User: The target is a phosphoesterase from a Spirochaetales bacterium: MGKYLIFSDLHGERRALELLLEQIDLLEIDLFVCAGDVGMERVSDLLAPLPLLLVRGNCDFHRPAPPRYATATFEGRTLFVTHGHIVRSWEEAPHPLTTEDLFISGHTHVASLTHPSGGPICLNPGSLSSPRDYSPPSYALLSRGKIVIKSLLDGSLLAQIELTELSPL

The starting minibinder is: MLTEEERKKLKNAFELFKRAYLVREKEYKKEGKKFDPKAFLEEFIEKKDEYLPGIEEKYIALLTRQLIAFIKAVRRR

Predicted structure:
């Protein structure tokens, strides 16, 4: 199974997306996930033939409107994806998430990767174009055995969580 | 989505291209000939059914994008 590439808060900065695509081994990517505020139309055309799961951010006004949240599955884990301006934390999600699942959000432009006690893994990939708090522009990769956040500028590792392989039920 | 077998075939084709490209470029340089990367790429893709039987055209296009990126990276050296 390939990787999921997770980004957010592009805010129409097409060049930032192009820089990402130049440094990524696209043959390894099964799915792009954008946690909202993509800020431009037809972003899926730039990613084709690779699929895009896109949720609506507070600054997204293009049509047709993306859904407010979405789910995907990666190796038995549920990924709940929302921008974070309406569903602000994993406790507010419309269905329960286990400690093995992922809550993926954006909105803050601050990369974060945590695993709260009793909750899912909480991932914010940061902003691909407009980071805050002196961090570089960033994105995340979900792969077998780990989640990482990387700098767009030089590919350096900003955060990592190791994943335990899930047992089939 | 790509199957693991399809992904392996695409990655093997990419490695084959990189090796063949570098060899041909070096031979042309040694002989004082002008190497044409575009023609080399077109020749490689024209023979896709030999390396990539049964691979959908959309994934051939994805591979081609990666091959172009490789060419650009090598030419910047």
């Amino acid at each position: 199974m390939g990787k999921y590439l997770i980004f957010s808060d592009l805010h129409g900065e097409r060049r930032a997306l192009e820089l990402l695509l130049e440094q990524i081994d696209l043959l390894e990517i099964d799915l792009f996930v954008c946690a909202g505020d993509v800020g431009m139309e037809r972003v899926s055309d730039l990613l084709a033939p690779l699929p895009l799961l896109l949720v609506r951010g507070n600054c997204d006004f293009h049509r047709p409107a993306p859904p407010r949240y979405a789910t995907a599955t990666f190796e038995g884990r549920t990924l709940f994806v929302t921008h974070g301006h309406i569903v602000r934390s994993w406790e507010e999600a419309p269905h329960p998430l286990t400690t093995e699942d992922l809550f993926i959000s954006g909105h803050t432009h601050v990369a974060s990767l945590t695993h709260p006690s009793g909750g899912p893994i909480c991932l914010n990939p940061g902003s691909l174009s407009s980071p805050r708090d002196y961090s570089p522009p960033s994105y995340a990769l979900l792969s077998r055995g780990k989640i990482v956040i990387k700098s767009l500028l030089d590919g350096s590792l900003l955060a990592q969580i190791e994943l335990t392989e899930l047992s089939p039920l | 989505m790509l199957t693991e077998e399809e992904r392996k075939k695409l990655k093997n084709a990419f490695e084959l291209f990189k090796r063949a490209y570098l060899v041909r470029e070096k031979e042309y340089k040694k002989e004082g000939k002008k190497f044409d990367p575009k023609a080399f790429l077109e020749e490689f893709i024209e023979k896709k059914d030999e390396y990539l039987p049964g691979i959908e055209e959309k994934y051939i296009a994805l591979l081609t994008r990666q091959l172009i990126a490789f060419i650009k990276a090598v030419r910047r050296r």

Where do they meet?

Expert: Binder helices 1 and 3 cover the target's Leu26, Leu27, Pro49 and Leu50, a hydrophobic patch bordered by Asp25, Glu28 and Asp30. All structures and outcomes here are computed predictions, unverified by experiment.

User: Would the binder mutations Glu4Lys, Lys58Tyr and Ala61Ser tighten or loosen the grip?

Expert: Likely loosen it greatly. Lys4 loses glutamate's hydrogen bond to the backbone of target Met1, Tyr58 keeps lysine's contact with target Pro49, and Ser61 makes no lasting contact. No single cause is isolated.

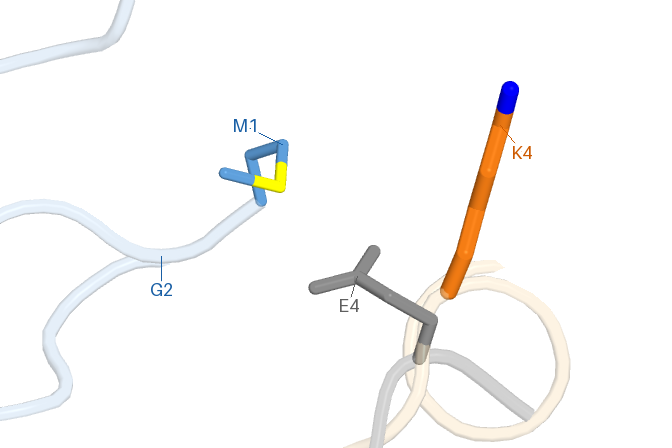
Glu4Lys near target Met1 and Gly2, with the old side chain gray, the new orange and target residues blue. In every panel, a dashed line is a polar contact in that particular model; only those that persist from model to model count as bonds in the text.

User: Would you expect Arg7Lys, Leu10Phe and Leu62Val to help engagement?

Expert: No, they should hinder it severely. The original residues all touch target Leu27, and this mutant has no reliable placement, so the starting design stays.

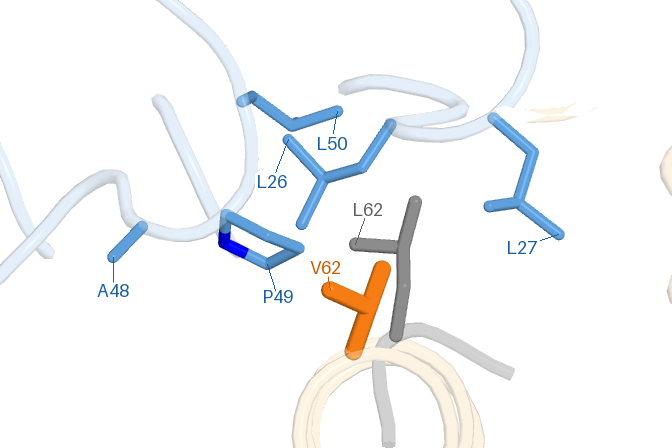
Leu62Val near target Leu26, Leu27, Pro49 and Leu50.

User: What happens to binding with Phe14Arg?

Expert: It likely goes up. In helix 1, phenylalanine only rests against target Leu27. Arginine keeps that contact and adds a salt bridge to target Asp25, which probably suits this acidic rim. This becomes the best design so far.

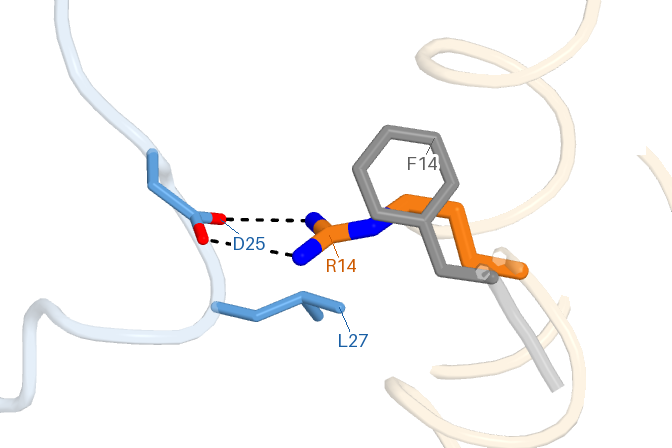
Phe14Arg beside target Asp25 and Leu27.

User: Tell me whether Leu2Phe, Arg7Met and Lys11Gln affect binding.

Expert: They seem to: predicted binding weakens. Binder Arg7 and Lys11 pair with target Asp30 and Glu28, which neutral replacements cannot do as salt bridges. The binder sits differently, with none of the new residues in steady contact.

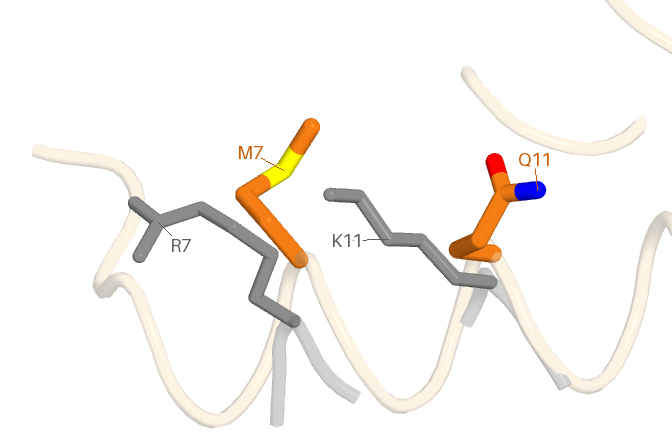
Arg7Met and Lys11Gln, with the old binder overlaid on the new pose.

User: Evaluate Gln66Thr with Ala69Val: better, worse or equivalent?

Expert: A better binder, by prediction. In helix 3, Thr66 only grazes target Leu26 and Leu27, whereas glutamine leans on Leu27. The larger Val69 reaches target Glu22, which alanine does not. Either could explain the gain, and both carry forward.

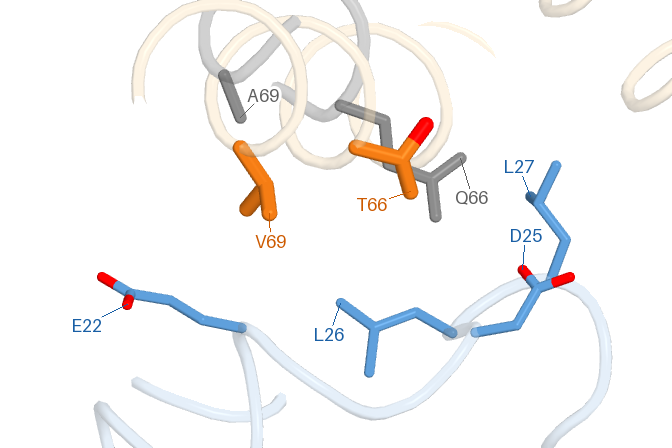
Gln66Thr and Ala69Val near target Glu22, Asp25, Leu26 and Leu27.

User: Does Arg65Phe improve affinity?

Expert: No, predicted affinity is about steady. The ring trades arginine's hydrogen bond to the backbone of target Leu46 for wider packing across Leu21, Leu26, Leu46, Pro49 and Leu50. Binder Lys58 and Leu62 lose contacts, perhaps cancelling the benefit. Arg65 stays.

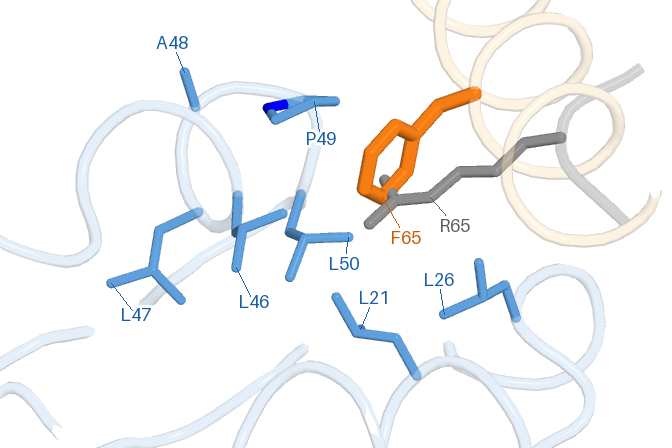
Arg65Phe among target Leu21, Leu26, Leu46, Pro49 and Leu50.

User: Would Arg7Leu, Lys72Arg and Val74Leu tighten or loosen the grip?

Expert: Likely loosen it sharply, and the pose shifts. Leu7 gives up arginine's salt bridge to target Asp30 and its hydrogen bond to the Leu27 backbone. Arg72 gains a salt bridge to target Glu22, apparently too little compensation, and position 74 stays off the interface.

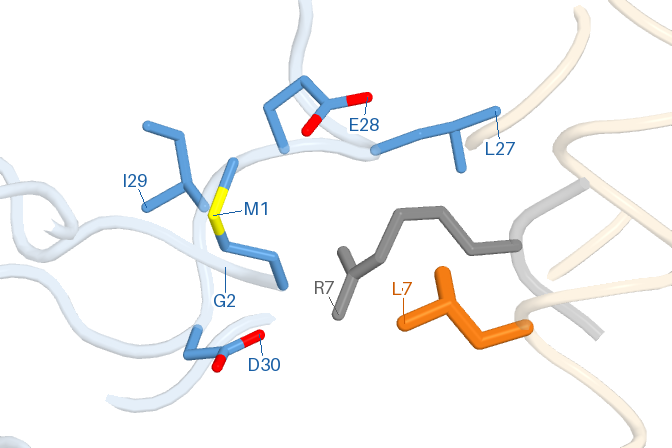
Arg7Leu near target Leu27, Glu28 and Asp30.

User: Would you expect Leu10Phe alone to help engagement?

Expert: No, it should hinder it badly. Both side chains touch target Leu27, but binder Lys11 now loses its contact there. The ring may fit poorly, though the contacts hardly explain so large a drop.

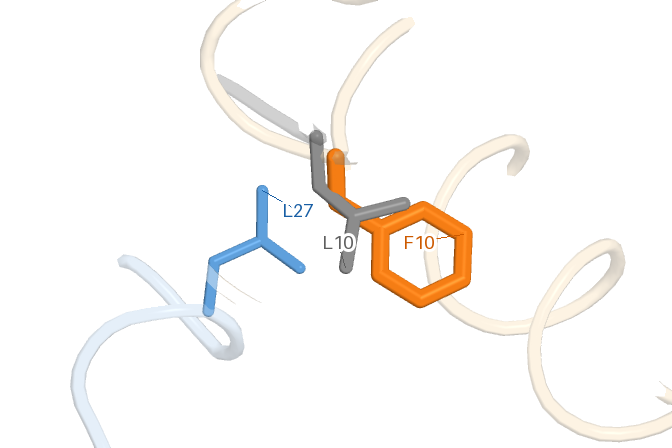
Leu10Phe against target Leu27.

User: What happens to binding with Met1His, Arg7Lys and Arg76Phe?

Expert: It likely falls steeply. The binder shifts, positions 1 and 7 both leave target Asp30, and Phe76 makes no steady contact. Lysine keeps the charge but may lack arginine's reach and hydrogen-bonding geometry, though the other mutations could contribute.

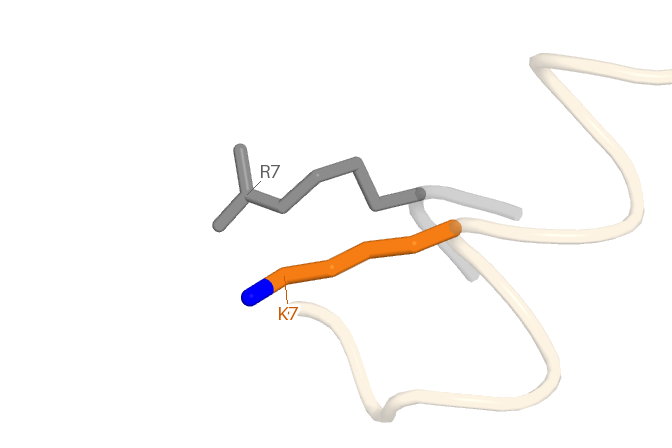
Arg7Lys, with the old binder overlaid on the new pose.

User: Tell me whether Arg7Phe affects binding.

Expert: It seems to: predicted binding weakens greatly. The ring still touches target Leu27 but can neither hydrogen-bond to its backbone nor pair with Asp30. Binder Lys11 also loses its salt bridge to target Glu28. Packing alone appears insufficient at position 7.

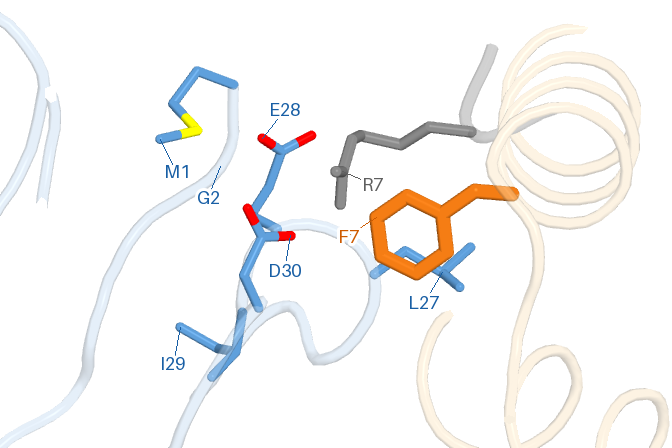
Arg7Phe near target Leu27, Glu28 and Asp30.

User: Evaluate Glu4Thr, Ala61Ser and Arg65Phe together.

Expert: A better binder, in the model. Thr4 lets go of target Met1, Ser61 brushes Pro49, and Phe65 nestles among Leu21, Leu26, Leu47 and Pro49. Binder Lys11 gains a salt bridge to target Asp25. Arg65Phe alone changes little, so the gain seems to need one or both companions. All three join the best design so far.

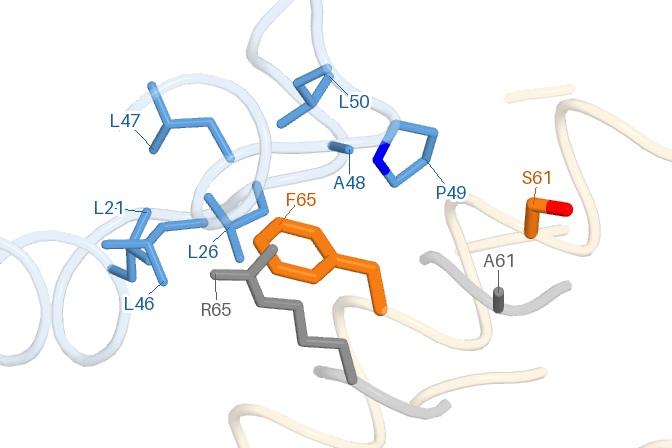
Arg65Phe and Ala61Ser near target Leu21, Leu26, Leu47 and Pro49.

User: Do Leu10Ile, Leu62Asp and Phe65Asn improve affinity?

Expert: No, predicted affinity is roughly unchanged. All three positions lose their hydrophobic contacts and the binder adopts another pose. The contacts do not explain the tie, which says little about tolerance in the original pose. These mutations are not kept.

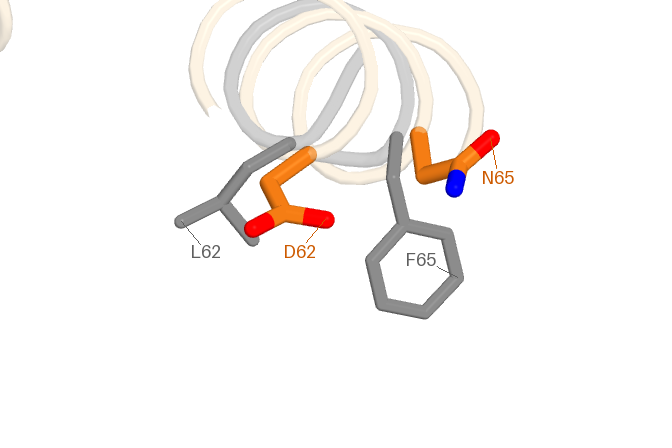
Phe65Asn and Leu62Asp, with the old binder overlaid on the new pose.

User: Would Glu5Ser and Glu42Lys tighten or loosen the grip?

Expert: Neither, likely. These positions, in binder helices 1 and 2, have no lasting target contact before or after. Both glutamates stay.

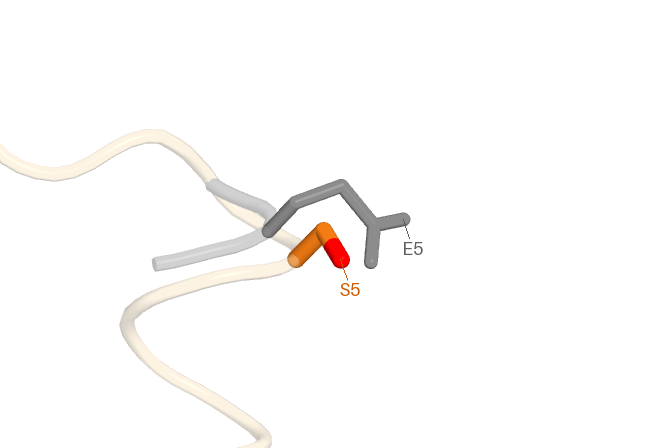
Glu5Ser, with no target residue close enough to show.

User: Would you expect Leu10Phe to help the current best design?

Expert: No, it should again hinder engagement severely. Phenylalanine touches target Leu27 just as leucine does, so the contacts leave the drop unexplained.

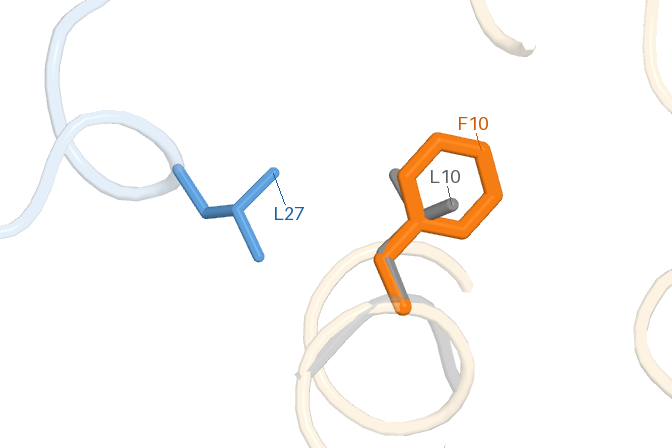
Leu10Phe beside target Leu27.

User: What happens to binding with Leu10Asn?

Expert: It likely drops a long way, and the model finds no dependable pose. Polar asparagine is a poor partner for target Leu27. Taken with phenylalanine's result, this suggests that both shape and hydrophobicity matter here.

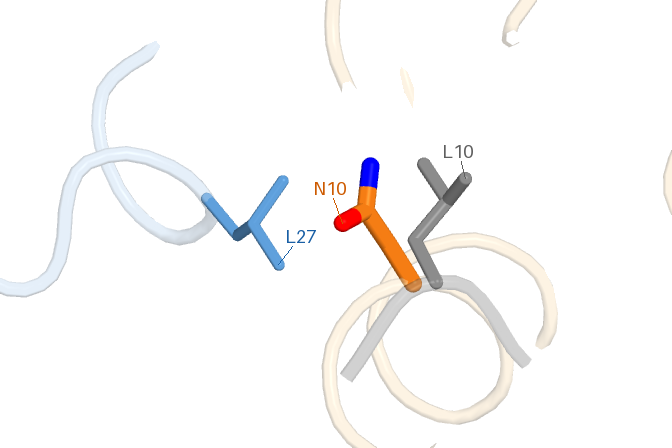
Leu10Asn near target Leu27, with the mutant overlaid on the earlier pose.

User: Tell me whether Arg14Gln and Leu62Gln affect binding.

Expert: They seem to: predicted binding weakens greatly. Gln14 still touches target Leu27 but loses the Asp25 salt bridge. Gln62 hydrogen-bonds to the backbone of target Leu26 and Ile29, yet leaves Pro49 and puts a polar group on a hydrophobic patch. Either change could be responsible.

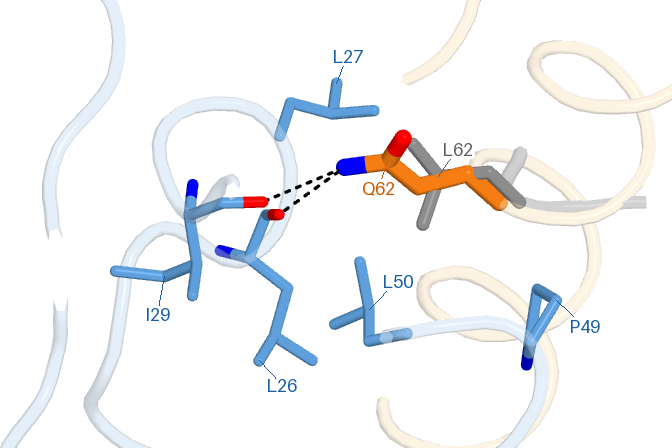
Leu62Gln among target Leu26, Leu27, Ile29, Pro49 and Leu50.

User: Which design is best overall?

Expert: The one carrying Glu4Thr, Phe14Arg, Ala61Ser, Arg65Phe, Gln66Thr and Ala69Val, predicted to bind far better than the start: MLTTEERKKLKNARELFKRAYLVREKEYKKEGKKFDPKAFLEEFIEKKDEYLPGIEEKYISLLTFTLIVFIKAVRRR

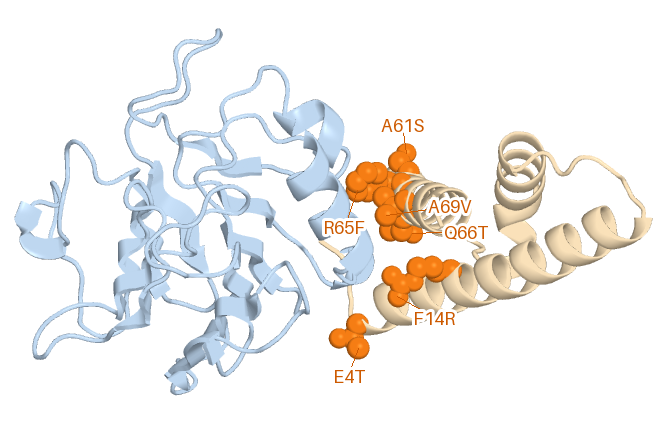
The final complex, with the target pale blue, the binder pale orange and changed side chains as orange spheres.

User: What does this target want from a binder?

Expert: The predictions favor a hydrophobic center with positive charges along its rim. In helix 1, Arg7 holds the target's Asp30 and Leu27 backbone, Lys11 pairs with Asp25 and Glu28, and Arg14 with Asp25, while Leu10 supplies an aliphatic contact to Leu27.

In helix 3, Leu62 and Phe65 cover the target's leucines and Pro49, with compact Thr66 and Val69 alongside, though their individual benefits are not established. Binder Arg76 reaches target Glu18 and Glu22, despite lying near positively charged Arg15.

The predictions argue against replacing Arg7, putting an aromatic or polar residue at position 10, or neutralizing the charges that face the acidic rim.